# A minibinder against a Hungatella ATPase

The binder covers a largely helical surface of an ATPase from Hungatella, where aromatic and aliphatic side chains lie beside a few polar and charged ones.

Target sequence, possibly a single domain: MNCSALYFLYWPYYMENIVYMELLRRGYQVTVGKSGEREVDFIGARQKEKLYIQVFYLLASADTISRKFGVYDLIRDNYPKYVVSMDEFDFGRNGIKHKNIREFL

Starting binder, 75 residues: MSEEEKKLLQYLGMRAMLKIMLVIKSEKLRKKVFNKFFEKYKDNPEEMFKQHIKFAKIVKDMTDEEIEKFVDENL

This is the structural model for those sequences.
Amino acid sequence: MNCSALYFLYWPYYMENIVYMELLRRGYQVTVGKSGEREVDFIGARQKEKLYIQVFYLLASADTISRKFGVYDLIRDNYPKYVVSMDEFDFGRNGIKHKNIREFL
Amino acid sequence: MSEEEKKLLQYLGMRAMLKIMLVIKSEKLRKKVFNKFFEKYKDNPEEMFKQHIKFAKIVKDMTDEEIEKFVDENL
Repeated sequence: MNCSALYFLYWPYYMENIVYMELLRRGYQVTVGKSGEREVDFIGARQKEKLYIQVFYLLASADTISRKFGVYDLIRDNYPKYVVSMDEFDFGRNGIKHKNIREFL
Repeated sequence: MSEEEKKLLQYLGMRAMLKIMLVIKSEKLRKKVFNKFFEKYKDNPEEMFKQHIKFAKIVKDMTDEEIEKFVDENL
């Protein structure tokens, strides 16, 4: 097995699973959302609350930022929308909040 | 071990690896540490998650330089 690729293959999966399990711990019903042409990683719902979460390791390029934030262009409700990553810089834009995963957990 | 216990171990192990990744500041070191765990434990994921938990406790107050030395010597 090529061990140099393991980090890029599995660490994003760890981050996604951690966010999923934490949402469950907080009492959300969690589904993988689909909206329009793009898939949101997670939709959390409980009682009268709903939120959307995109998870990514690092927002290192304009293309990555465009993809992760752009999913929300077709979701026109006013429920909170997040992009969660390991970046320390705040990439929040267009009413979409960015959080370091430490701050989100 | 029950399925519920396996799921809990997986969650705690993944949370522990996140703690390790958050302590480490260098992306290069994050890659090195993560890959070394998978190289050593790829055929035994339950042991890997237990080792994540142990390692997170060991490194929580270390610098990147201290973590790299510890990894080179022990992992």

The structures and binding outcomes here are all computed, with no affinity measurement behind them.

Binder helix 1 lies across target W11, Y14, I18 and E22, while helix 2 covers target Y7, F8 and Y10. Each candidate makes substitutions in the working design, the best binder so far, and these carry forward only where stated.

## The aromatic patch and its borders

Binder E27, in helix 2, rests against target Y57. Imagine a version differing only by E27I: how would its affinity compare?

Prediction: Much lower than the starting design's. No reliable binding arrangement emerges, and the old contact does not explain why.

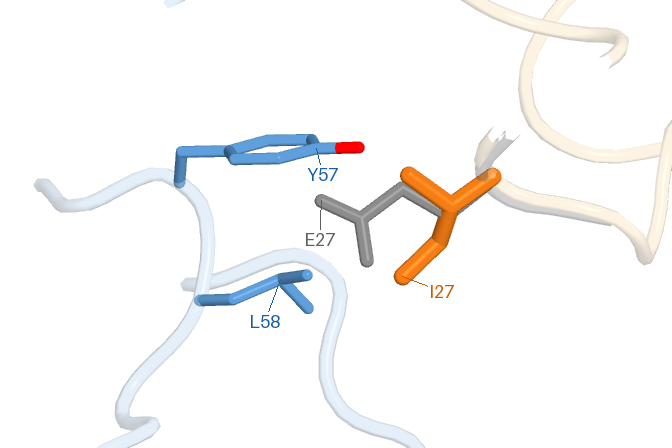
E27I beside target Y57 and L58, with the old side chain gray, the new one orange and target residues blue. Throughout, dashed lines are the polar contacts of just the one model drawn; the description keeps to bonds found in a majority of the models.

Binder M17 lies against target W11 and Y14, and binder E39 against target C3. How should a candidate with M17K and E39P rank?

Prediction: Far below the working design, with its placement uncertain. Burying a charge among rings or disrupting helix 2 with proline could each be responsible.

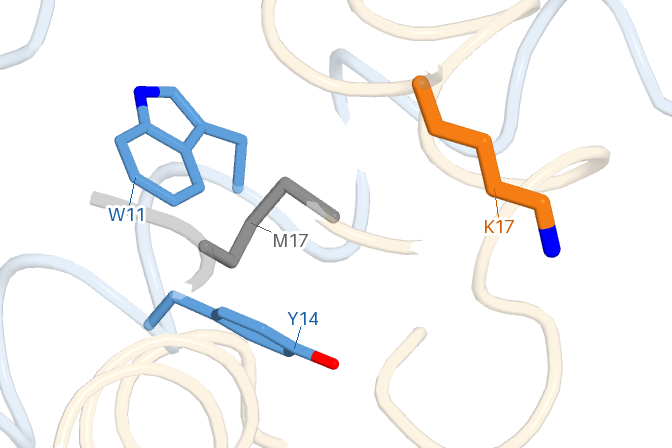
M17K overlaid on the earlier pose, with target W11 and Y14.

Binder M14, in helix 1, touches target Y13, Y14, N17 and I18. How does M14Q affect the thermodynamic favourability of binding?

Prediction: It goes up, and M14Q joins the working design. Glutamine leaves target Y13, keeps the other contacts and hydrogen-bonds to target N17. Binder Y11 also gains target I18, and binder L18 gains target M86. Pairing two amides while retaining packing probably helps.

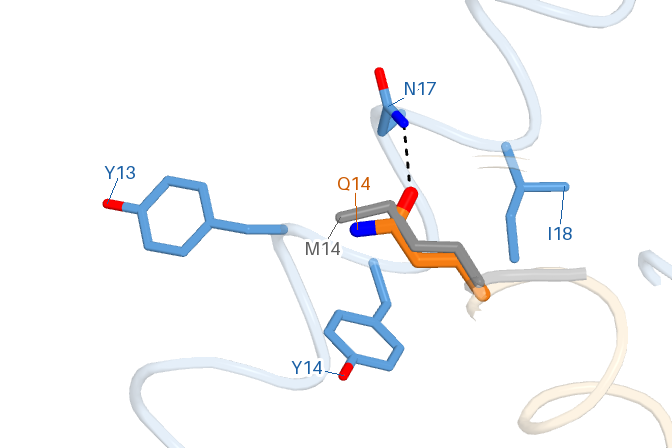
M14Q among target Y13, Y14, N17 and I18.

Binder Y11 touches target I18 and M21 and hydrogen-bonds to target E22; binder F38 meets target L6, Y10 and Y14. How would affinity compare with Y11L and F38Y?

Prediction: Much lower, with no dependable pose. Leucine cannot supply the hydrogen bond, though the new hydroxyl at position 38 may also be costly.

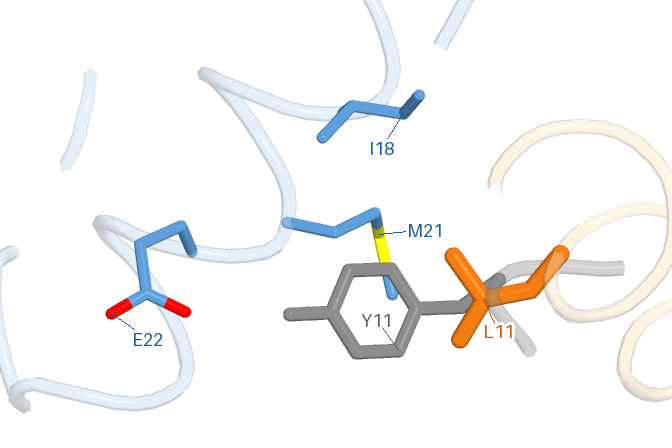
Y11L near target I18, M21 and E22.

Binder E27 now only grazes target Y57 and L58, as binder F49 in helix 3 grazes target Y14. Where should E27I with F49Y rank?

Prediction: Above the working design, and both are kept. Binder I27 settles against target L58, while binder Y49 remains marginal. Binder R15 leaves target I18 and nears target R25. Because E27I fares badly in the starting design, its effect seems to depend on M14Q, F49Y or both; neither new substitution earns separate credit.

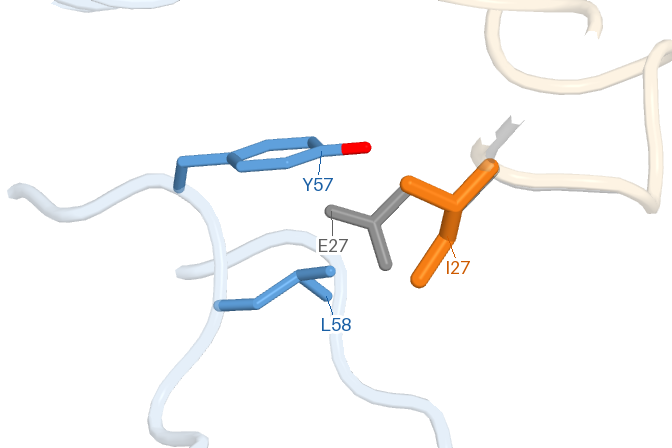
E27I with target Y57 and L58.

## Around target W11 and Y7

Binder M17, in helix 1, contacts target W11 and Y14. What does M17F do to the favourability of binding?

Prediction: It falls sharply. Phenylalanine keeps both partners, but binder F34 loses them, and binder N35 loses its hydrogen bond to the target Y7 backbone. The rigid ring may crowd a space that flexible methionine shares with helix 2.

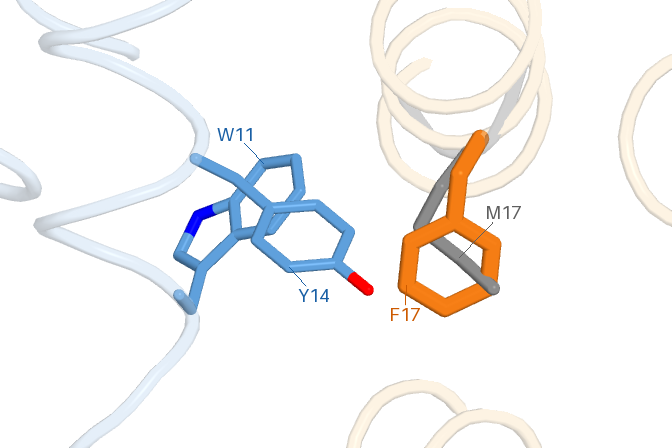
M17F against target W11 and Y14.

Binder K31, in helix 2, lies along target Y7 and F8. With K31R alone, how would affinity compare?

Prediction: Roughly unchanged, so lysine stays. Arginine touches the same rings, probably because it offers a similar long, positively tipped chain.

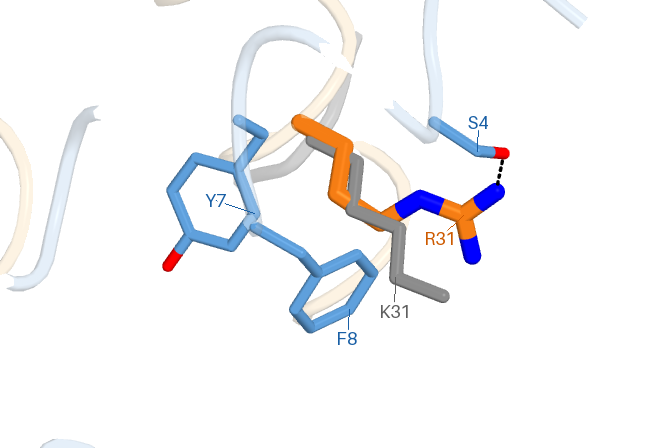
K31R near target S4, Y7 and F8.

Binder F34, in helix 2, nestles among target L6, Y7, Y10, W11 and Y14. How should F34L rank?

Prediction: Far below the working design. Despite a backbone hydrogen bond to target Y10, leucine misses target L6 and Y14, and binder R30 loses target Y7. The smaller side chain likely underfills this aromatic site.

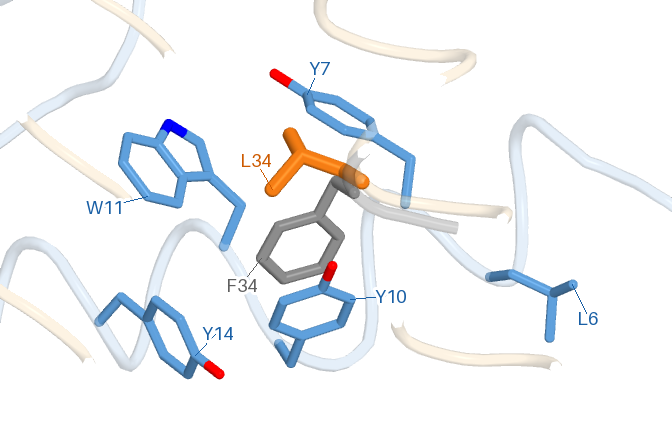
F34L among target L6, Y7, Y10, W11 and Y14.

## Polar contacts around the patch

Binder R15, in helix 1, forms a salt bridge with target E22, touches target L105 and sits near the like-charged target R25. Binder M17 meets target W11 and Y14. How do R15E and M17L affect the favourability of binding?

Prediction: It drops steeply, leaving no trustworthy pose. Glutamate may repel target E22, and branched leucine may fit poorly, but their effects cannot be separated.

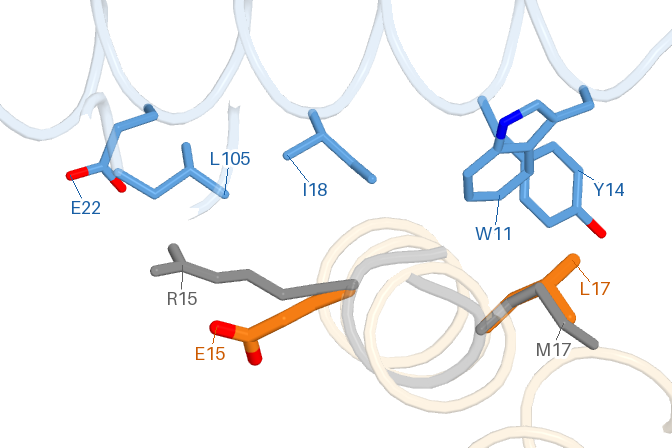
R15E and M17L overlaid on the earlier pose, with target W11, Y14, I18, E22 and L105.

Binder H52, in helix 3, touches and hydrogen-bonds to target Y14. Imagine H52I: how would affinity compare?

Prediction: Much lower, and the complex is poorly defined. Isoleucine has neither a flat ring nor a polar group, which the target tyrosine may need here.

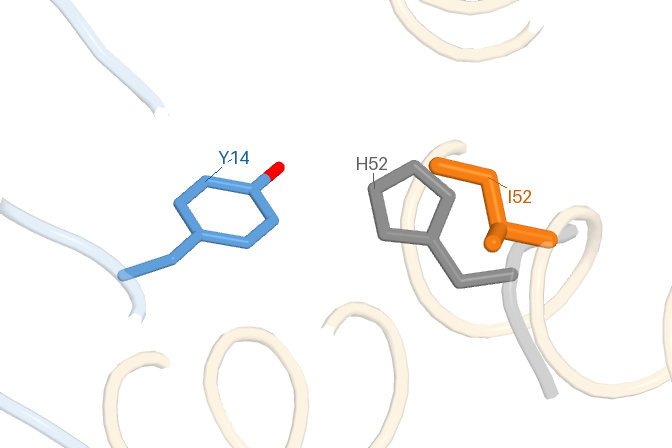
H52I overlaid on the earlier pose, with target Y14.

Binder Q10, in helix 1, just brushes target N17. Where should Q10S rank?

Prediction: Far below the working design, without a reliable placement. So slight a contact does not explain this, although serine's weaker preference for helices might contribute.

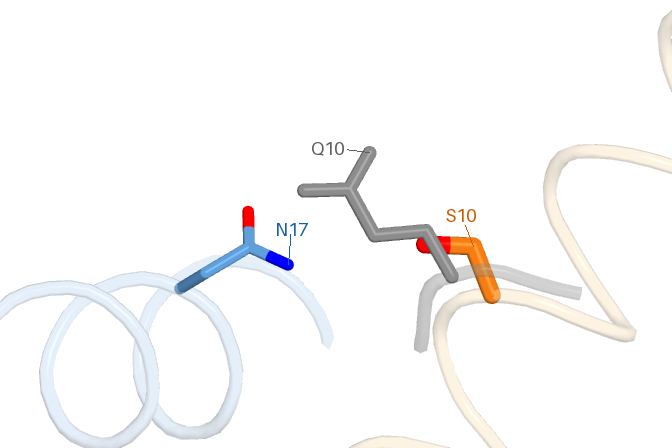
Q10S near target N17.

Binder R15 still pairs with target E22 and touches target L105. How does R15Y change the favourability of binding?

Prediction: It goes far down, and no convincing pose forms. This lone substitution suggests that arginine's salt bridge and reach outweigh any repulsion from target R25.

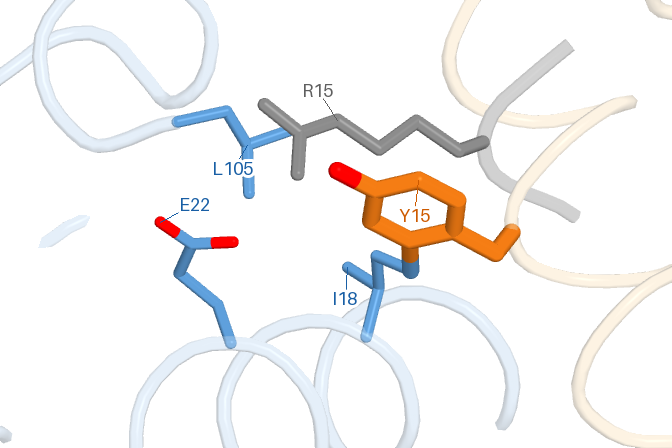
R15Y near target I18, E22 and L105.

Binder R30, in helix 2, touches target Y7 and hydrogen-bonds to target Y57, while binder F34 fills the aromatic site. How would affinity compare with R30L and F34L?

Prediction: Much lower, with the binder's position unresolved. F34L is already damaging alone, so the cost of removing arginine's hydrogen bond cannot be read from this pair.

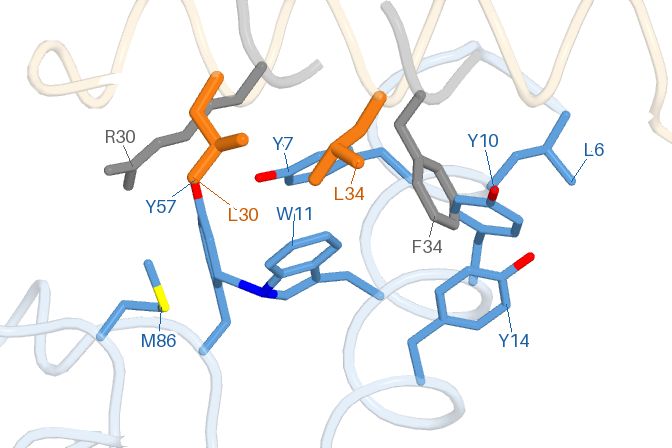
R30L and F34L with target residues including Y7, Y10, W11, Y14 and Y57.

## The rim and the supporting scaffold

Neither binder V23, in helix 1, nor binder I53, in helix 3, contacts the target consistently. How should V23D with I53L rank?

Prediction: Above the working design, and both carry forward. Binder D23 forms a salt bridge with target R102, while binder L22 gains target I101 and a backbone hydrogen bond to target R102. The charge pair may secure this edge, but binder L53, still without a lasting contact, could help through the fold.

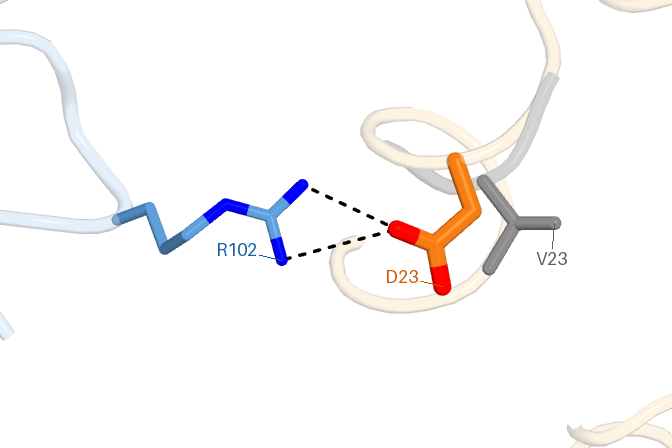
V23D beside target R102.

Binder K31 rests on target Y7 and F8. How does K31F affect the favourability of binding?

Prediction: It goes down. Phenylalanine keeps both rings and adds target S4, while binder F34 loses target L6. Since arginine is tolerated, this position may prefer a flexible cation to another ring.

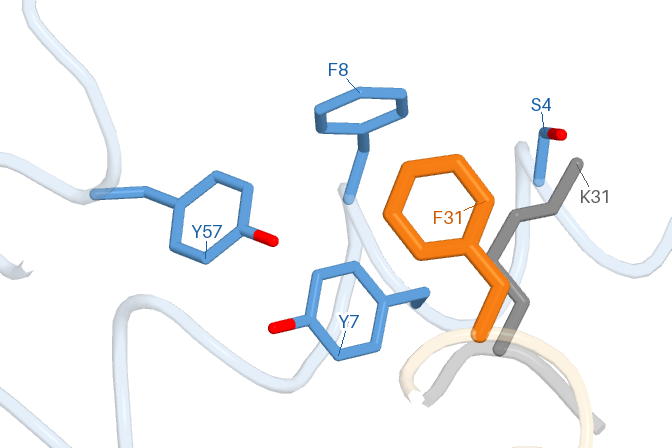
K31F near target S4, Y7, F8 and Y57.

Binder R30 lies against target Y7 and hydrogen-bonds to target Y57. If only R30E is introduced, how would affinity compare?

Prediction: Much lower, with no settled arrangement. Glutamate is shorter and oppositely charged, so it probably cannot reproduce arginine's contacts.

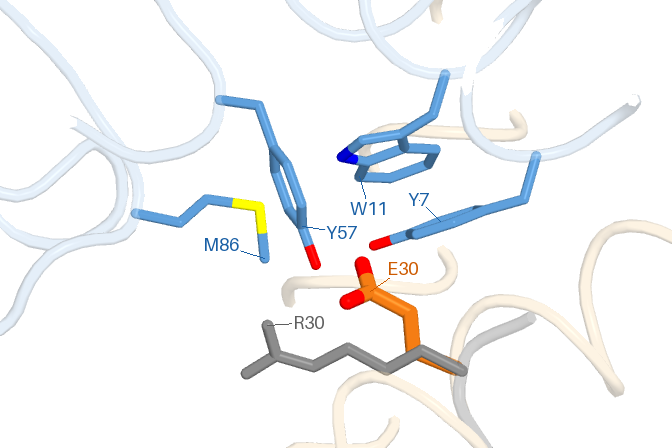
R30E overlaid on the earlier pose, with target Y7, W11, Y57 and M86.

Binder V71, in helix 4, has no regular target partner. Where should V71F rank?

Prediction: Level with the working design, so valine stays. Phenylalanine finds no partner either. The salt bridge and backbone hydrogen bond to target R102 disappear, suggesting that neither is essential.

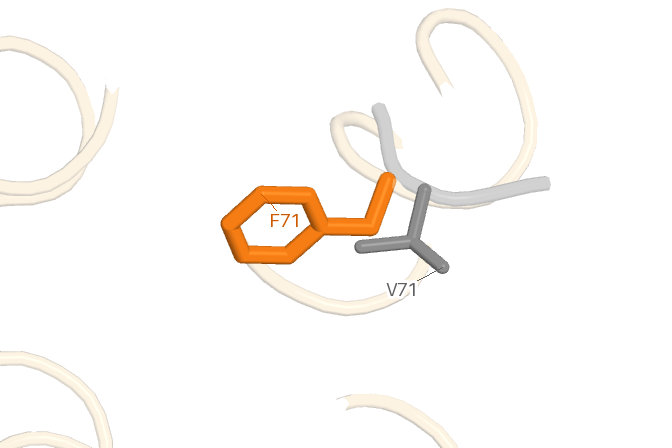
V71F, with no target residue close enough to draw.

Binder K60 sits in a loop without persistent target contact. What does K60A do to the favourability of binding?

Prediction: It goes up, and K60A is kept. Alanine makes no steady contact either. Binder R15 regains target I18, binder F34 trades target L6 for F8, binder K31 loses target Y7, and binder N35 moves a hydrogen bond from the backbone of target C3 to that of S4. The benefit appears indirect, and these shifts do not establish its cause.

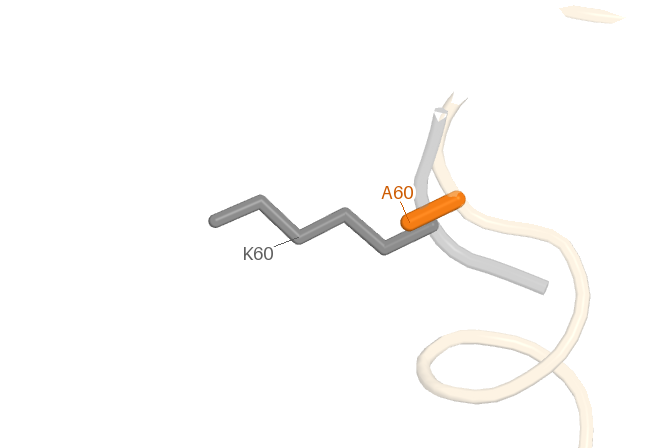
K60A, with no target residue near enough to show.

Binder R30 now hydrogen-bonds to target Y57, and binder K31 touches target F8. How would affinity compare with R30N and K31G?

Prediction: Much lower. The binder shifts, with asparagine only skimming target Y7 and glycine holding no contact. Binder R15, L18 and I27 lose target I18, M86 and L58, respectively. Shorter reach and glycine's loosening of helix 2 could both contribute.

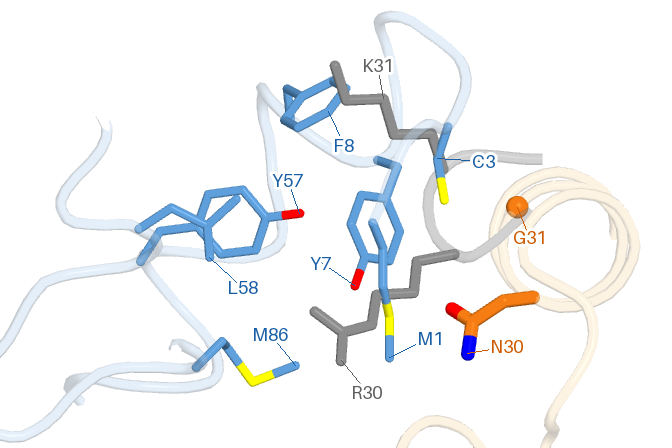
R30N and K31G with target residues including Y7, F8, Y57, L58 and M86.

## The whole interface

The best design carries M14Q, V23D, E27I, F49Y, I53L and K60A. It is predicted to bind far better than the start, with a confidently modelled interface.

Final sequence: MSEEEKKLLQYLGQRAMLKIMLDIKSIKLRKKVFNKFFEKYKDNPEEMYKQHLKFAKIVADMTDEEIEKFVDENL

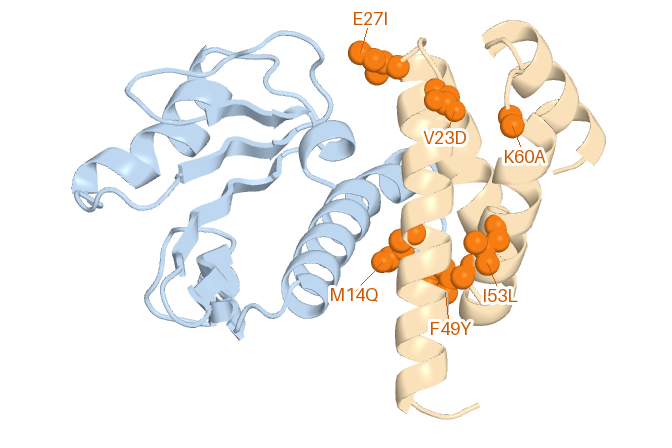
The final complex, with the target pale blue, the binder pale orange and side chains that differ from the start as orange spheres.

The predictions favor a closely fitted hydrophobic centre: aromatic F34 and flexible M17 on the binder against target W11 and Y14, alongside binder L18, M21 and L22. Around it, they favor matched polar partners: binder Q14 for target N17, binder R15 for target E22, binder R30 for target Y57 and binder H52 for target Y14. Binder position 31 suits lysine or arginine, and loop position 60 does better with alanine than lysine. Binder Y11, D23 and I27 also appear to suit their surroundings, though their support comes from paired substitutions.

The predictions argue against shrinking binder F34 or Q10, placing rings at binder positions 15, 17 or 31, reversing the charge of binder R30, and trading binder H52 for an aliphatic side chain.